# A minibinder on the helical face of an RNA polymerase sigma factor

The binder covered a helical surface of an RNA polymerase sigma factor, where stretches from the beginning, middle and end of the target chain came together. Leucines and aromatic residues lay there among arginines, glutamates and glutamines. Against them, the 67-residue binder set an N-terminal loop and two helices.

Target sequence, possibly one domain of the protein: MADVLESGERERFERLVMPHQDAAFNFARWLLRSRADAEDVTQEAMVRAYRFFRGFRGGDARAWLLQIVRNACYTWLEKNRAVDLTTEFDESIHQQHSGNSPEAAAVAANERDHLMRALESLPPRSREVLVLRELEGCSYKEIAAIASVPIGTVMSTLARARERLQQVLSRSTGRAAAGTPVRRDGGAL

Starting binder: SPFGPQFTPEEVRELERQFDEALAQFNAAVLEARRRSAASEDPTEAKEEIDRLQGEHIRLVMLILLN

The two are predicted to dock like this:
Amino acid sequence: MADVLESGERERFERLVMPHQDAAFNFARWLLRSRADAEDVTQEAMVRAYRFFRGFRGGDARAWLLQIVRNACYTWLEKNRAVDLTTEFDESIHQQHSGNSPEAAAVAANERDHLMRALESLPPRSREVLVLRELEGCSYKEIAAIASVPIGTVMSTLARARERLQQVLSRSTGRAAAGTPVRRDGGAL
Amino acid sequence: SPFGPQFTPEEVRELERQFDEALAQFNAAVLEARRRSAASEDPTEAKEEIDRLQGEHIRLVMLILLN
Repeated sequence: MADVLESGERERFERLVMPHQDAAFNFARWLLRSRADAEDVTQEAMVRAYRFFRGFRGGDARAWLLQIVRNACYTWLEKNRAVDLTTEFDESIHQQHSGNSPEAAAVAANERDHLMRALESLPPRSREVLVLRELEGCSYKEIAAIASVPIGTVMSTLARARERLQQVLSRSTGRAAAGTPVRRDGGAL
Repeated sequence: SPFGPQFTPEEVRELERQFDEALAQFNAAVLEARRRSAASEDPTEAKEEIDRLQGEHIRLVMLILLN
């Protein structure tokens, strides 16, 4: 079963598709929010990619793989979405943060948590497009193919998402920069 | 797991430092775009820099949280 591909085809799969395994995981991780689920879904997607590789006619192997990953992720979400999306909004992503140095991690986690919550407040399609664009460096054309939407939809979705995130980052920085304006209020009352 | 963390603790600390630096640069770019607009100058380059730095912030946070 796992040896469906001939030696030359297996070597081609290893050269063209395997280098994108981390991108596949990163995409699944951000869609599913659970590392364990992302690992499982990514492994399933890689098996599907291997099995269907004869149907890959060339071109953008990363976009081809990420389409398979996207489909696997949304199948998983369809089976599990209502419970996980409404009840798991906290720091459970770092469940293994039972380490021995909590202080420095707490400061960094606060900064990351602020942006993380902003990313999670986006519509699912906006978050998906941002991950593909900003984390994986996909072109607008690649994103349109991966998500099966018109390129104009990709562009408008990114613009709206970036605007919302810019406002969050500006408020966070403005809050830090303007957080304690000194006022004379009658001599240290 | 074939998908384990890709960064050493030192590399994670470097990503965190880069995030802080990129955030400072983003704020400076926002102020520069505002200055250009107030002076009736073309803000296009400053706005492009804002977009680039915003993308860098998002990428860095996503990388840090993957580990």

Nothing was measured in a lab: the structures were computed, and every effect was judged from the predicted interface. Each candidate was compared with its parent, the best design up to that point.

## The binder's loop and helical face

P5Q, in the binder's loop, ranked lower than the starting design and was dropped. The proline had only grazed target R35, yet with glutamine the binder could not be placed reliably. Proline restricts the backbone, so it may have held the loop in shape for binder F3, which lay against target Q21, F25, E39, T42 and Q43.

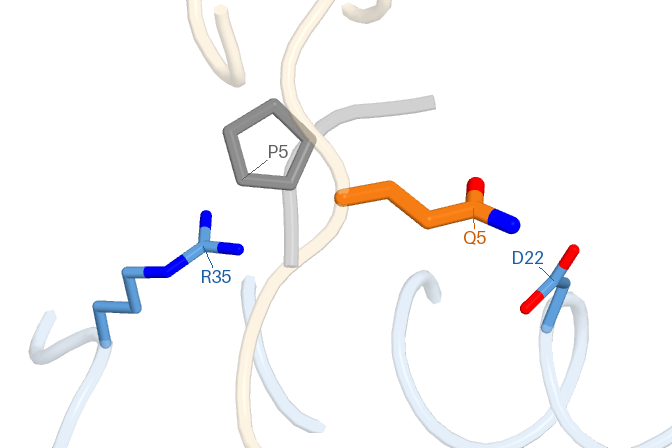
P5Q near target D22 and R35, with the variant laid onto the parent's pose, the old side chain gray, the new one orange and target residues blue. In every panel, a dashed line is a polar contact in that particular model; the text follows the consensus of the predictions, so the two can differ.

The candidate combining L23M in helix 1 with R59V in helix 2 ranked far lower, leaving the parent in place. Binder L23 had lightly touched target E111 and L169, while binder R59 had rested on target E134 and L135. The new pose was too uncertain to interpret. Valine lacks arginine's reach and charge and suits helices less well, but either edit could have been responsible.

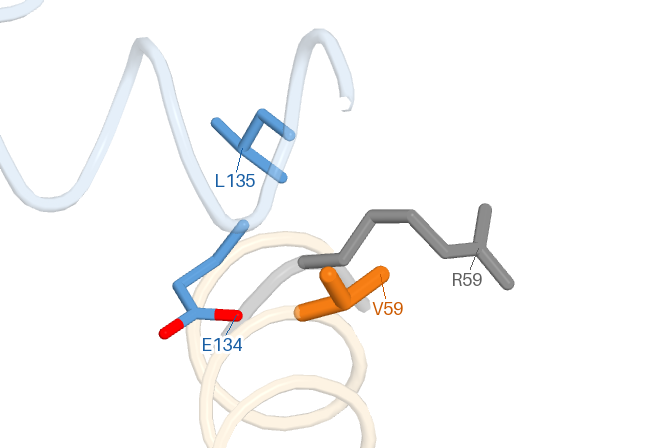
R59V with target E134 and L135.

## The margins of the helices

I64L, near the end of helix 2, ranked about the same and was not kept. Both isomers brushed target R112, and leucine also skimmed target M116. Binder F19 gained contact with target L115, to no evident benefit.

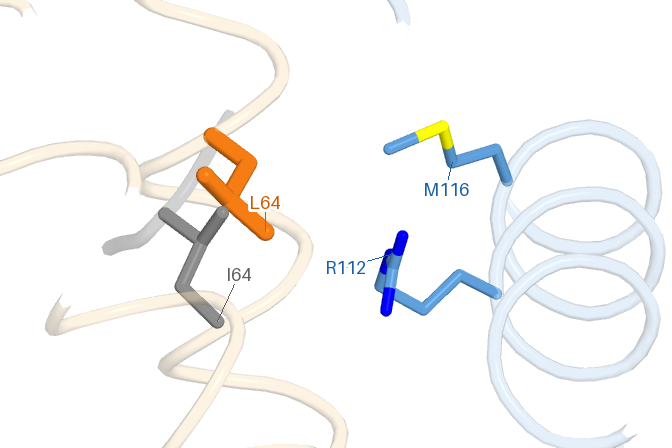
I64L beside target R112 and M116.

With V30S in helix 1, the rank hardly moved, so the parent stayed. The valine had just reached target Q166, and serine made no lasting contact. The pose shifted, again bringing binder F19 onto target L115.

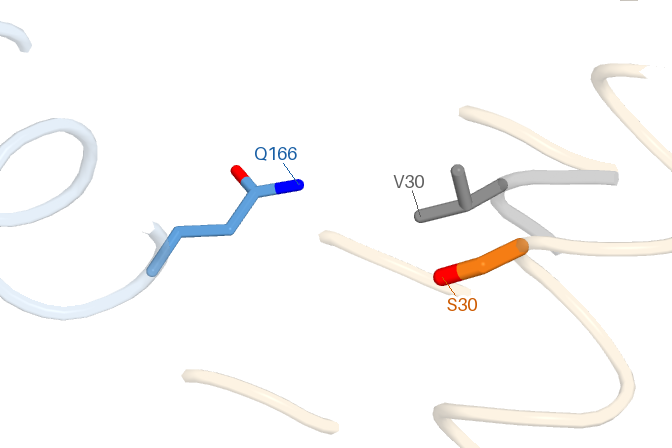
V30S and target Q166.

F19W, also in helix 1, came out level with the parent and was set aside. The larger ring left target E111 for L115, L169 and R175 as the pose shifted. Salt bridges formed from binder D20 and D51 to target R175 and R162, respectively, but binder S1 and Q54 lost hydrogen bonds and binder V61 left target L115. The gains and losses apparently cancelled.

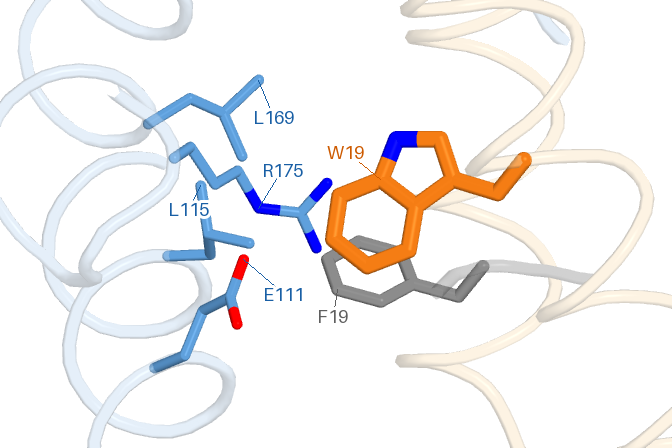
F19W among target E111, L115, L169 and R175.

V30I made no real difference to the rank and was not adopted. Like serine, isoleucine found no steady partner, suggesting that this position contributed little. Elsewhere, the salt bridge between binder E16 and target R112 disappeared.

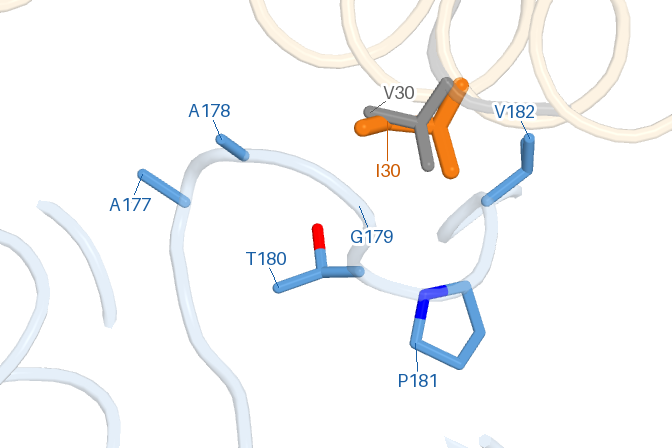
V30I with target A177, A178, G179, T180, P181 and V182, the old binder laid onto the new pose.

## Around target L169 and R112

H57I, in helix 2, ranked higher and became the parent. Both histidine and isoleucine lay against target L169, and binder F26 now joined that contact. Replacing a polar ring with a hydrocarbon side chain probably gave the leucine a better-matched, nonpolar cover.

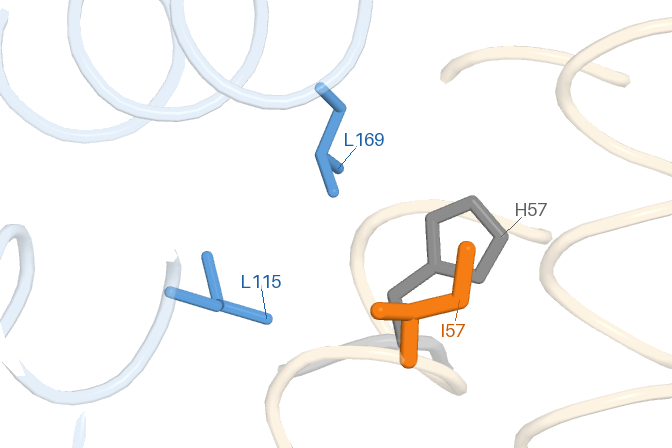
H57I beside target L115 and L169.

D20P, in helix 1, ranked alongside the new parent and went no further. Aspartate had been in faint contact with target A108 and R112. Proline settled against A108, while binder E16 stopped packing against R112. Proline usually disturbs a helix, so its tolerance in this prediction deserves caution.

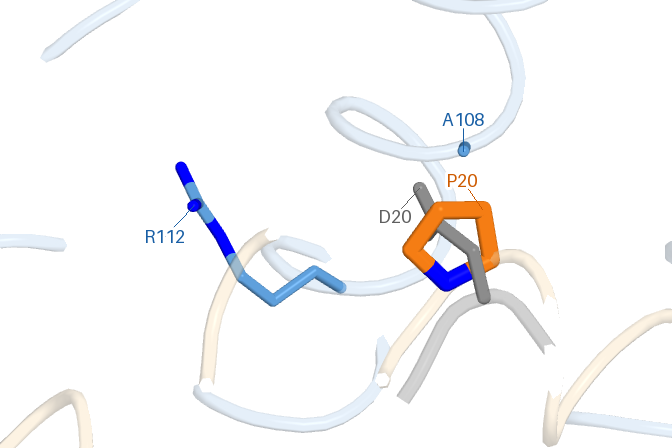
D20P with target A108 and R112.

Shortening the nearby acid with E16D left the rank essentially unchanged, and glutamate was retained. Aspartate gave up the packing against target R112 but preserved the salt bridge, so either length could supply the opposite charge.

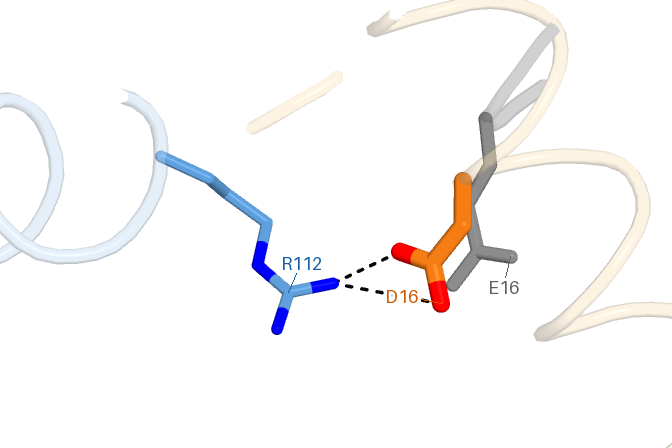
E16D facing target R112.

## Helix 2 beside target R162 and Q166

Q54V and G55R together ranked higher, and both were carried forward. Binder Q54 had lain against target R162 and hydrogen-bonded to its backbone, whereas valine rested on target Q166. Binder G55 had scarcely met target E134; arginine lay along E134 and R162, though this put its positive charge near target R133 and R162. Binder F26 and I50 also gained contacts with target S170 and Q166, respectively. This candidate alone could not separate the edits.

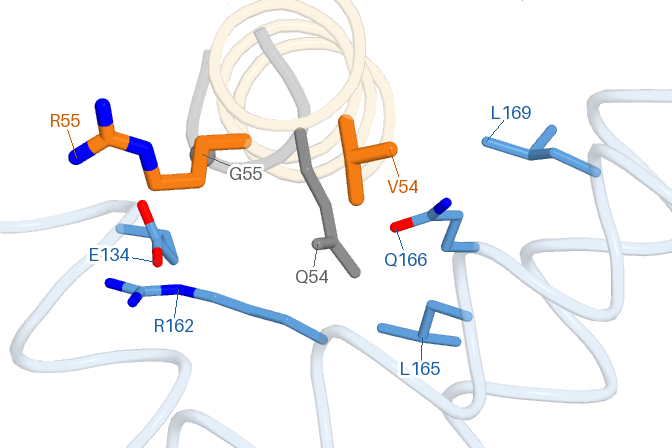
Q54V and G55R with target E134, R162, L165, Q166 and L169.

The reversal R55G ranked about the same, so arginine stayed in the parent. Glycine kept only glancing contact with target E134 and R162, while binder D51 gained a backbone hydrogen bond with R162. Since V54 held the rank without the arginine, Q54V probably accounted for the earlier gain, perhaps by fitting a compact nonpolar group against target Q166. The arginine's packing may have been offset by repulsion.

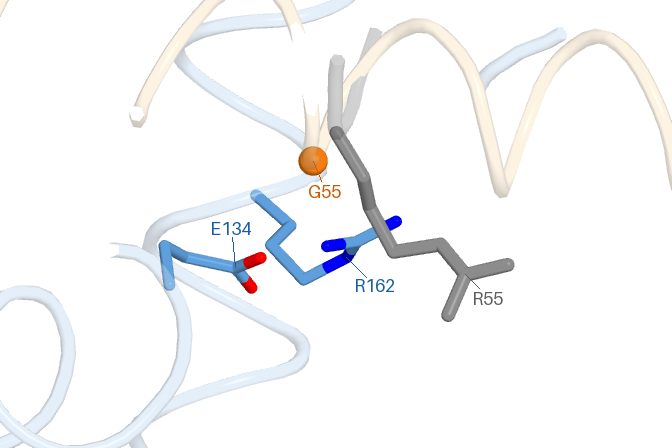
R55G beside target E134 and R162.

## Along helix 2 and at the chain ends

I64Q neither raised nor lowered the rank appreciably and was left behind. Glutamine grazed target R112 just as isoleucine and leucine had, consistent with a peripheral position that accepted polar and nonpolar side chains alike.

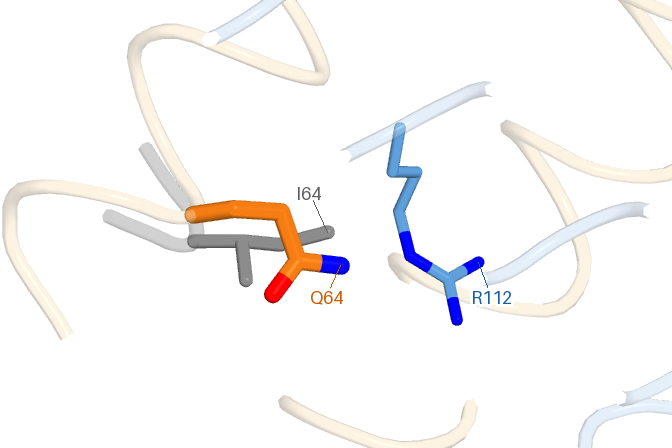
I64Q near target R112.

I57K ranked lower, and isoleucine remained. Lysine still lay against target L169, but binder F26 lost contact with target S170. Histidine, isoleucine and lysine had all reached the same leucine, so their differences likely reflected chemistry, with a charged group poorly suited to this nonpolar site.

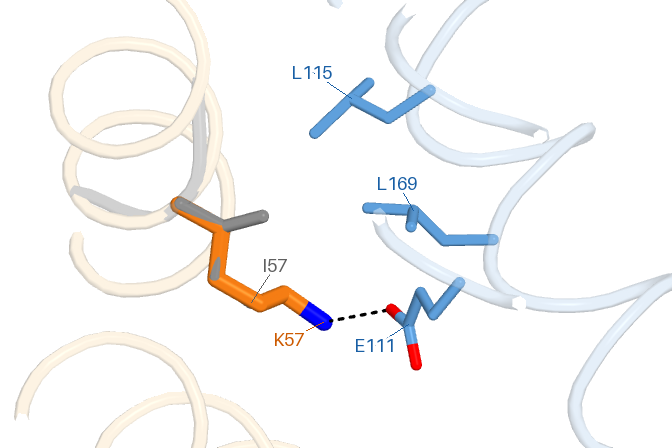
I57K with target E111, L115 and L169.

At the binder's N-terminus, S1H tied roughly with the parent and was not taken up. Serine had touched and hydrogen-bonded to target E39, while histidine had no consistent partner. That bond seemed dispensable, as is plausible at a mobile chain end.

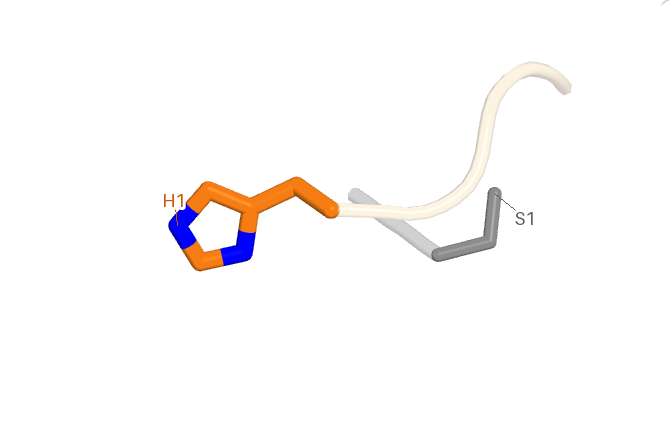
S1H, with the old binder laid onto the new pose and no target residue close enough to draw.

I58K, in helix 2, ranked far lower and was discarded. The isoleucine had nestled against target L130, E134 and L165, and with lysine no dependable pose emerged. Although E134 offered an opposite charge, the likely cost of burying lysine among leucines appeared to dominate.

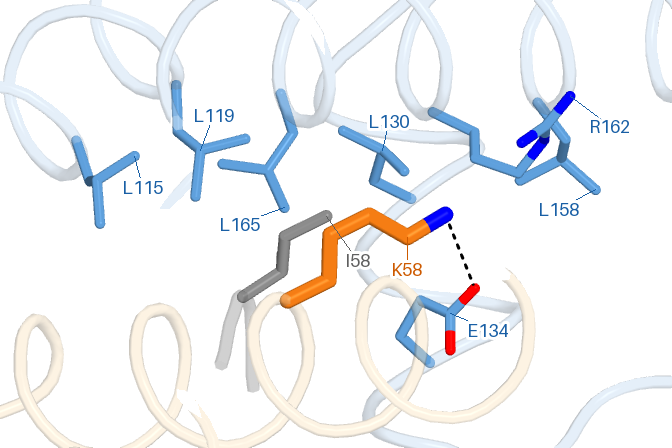
I58K among target L115, L119, L130, E134, L158, R162 and L165.

Pairing L23W with I58F also ranked far lower, and neither edit was kept. Tryptophan retained the leucine's contact with target E111 and added L169, S172 and T173. Phenylalanine kept the isoleucine's partners and added target L119. Meanwhile, binder G4 lost a backbone hydrogen bond with target D22, and binder S1 and E16 lost packing. The extra bulk may have disturbed the fit despite reaching more residues, but neither ring could be blamed alone.

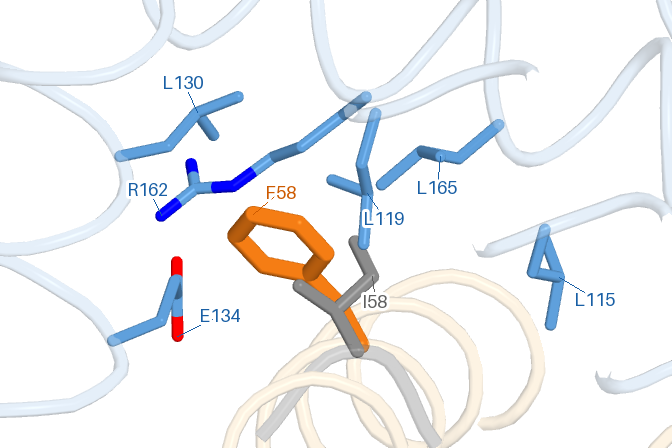
I58F among target L115, L119, L130, E134, R162 and L165.

L65G, at the end of helix 2, ranked higher and became the parent. Leucine had pressed against target W30 and M116, whereas glycine only skimmed these and R29. Binder V61 gained contact with M116, while binder S1 and I50 lost packing against target E39 and Q166, respectively. Removing the side chain may have let the helix settle, but the contacts did not clearly explain the gain.

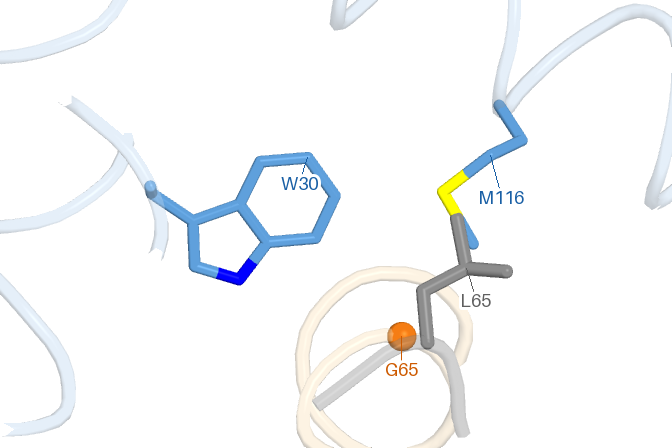
L65G beside target W30 and M116.

## The whole interface

The best design carried Q54V, G55R, H57I and L65G. It ranked far higher than the start, with a confidently predicted interface.

Final binder: SPFGPQFTPEEVRELERQFDEALAQFNAAVLEARRRSAASEDPTEAKEEIDRLVREIIRLVMLIGLN

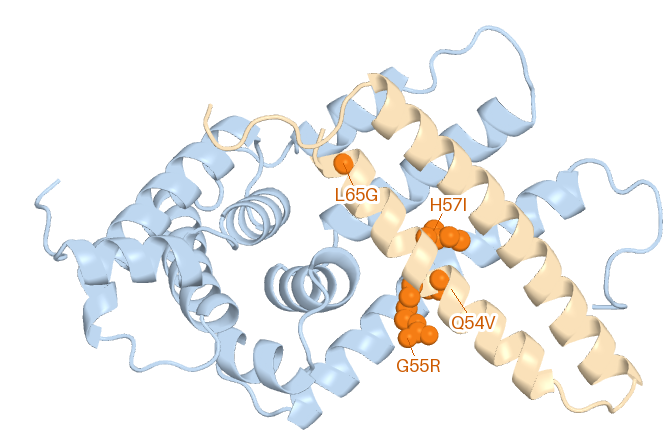
The final complex, with the target pale blue, the binder pale orange and side chains that differ from the start as orange spheres.

The predictions favored a nonpolar face on binder helix 2: valine at 54 against target Q166, isoleucine at 57 against L169, and isoleucine at 58 against L165 and E134. Glycine was preferred to leucine at binder position 65, for uncertain reasons.

Other binder contacts were never edited, so their importance was inferred from structure alone. Binder V61 covered target L115, M116 and L119, and binder M62 reached target W30, L119, L130, V131 and L135. Binder L63 and L66 extended that face, while the aromatic binder residues F3 and F26 lay on target F25 and L169, respectively.

The predictions also favored keeping binder P5 and, more tentatively, L23 and R59, which were changed only in paired edits. Either acid at binder position 16 paired with target R112, and positions 1, 19, 20, 30, 55 and 64 tolerated the replacements tried. The changes to avoid were lysine at 57 or 58, glutamine at 5, and the combinations L23M with R59V and L23W with I58F.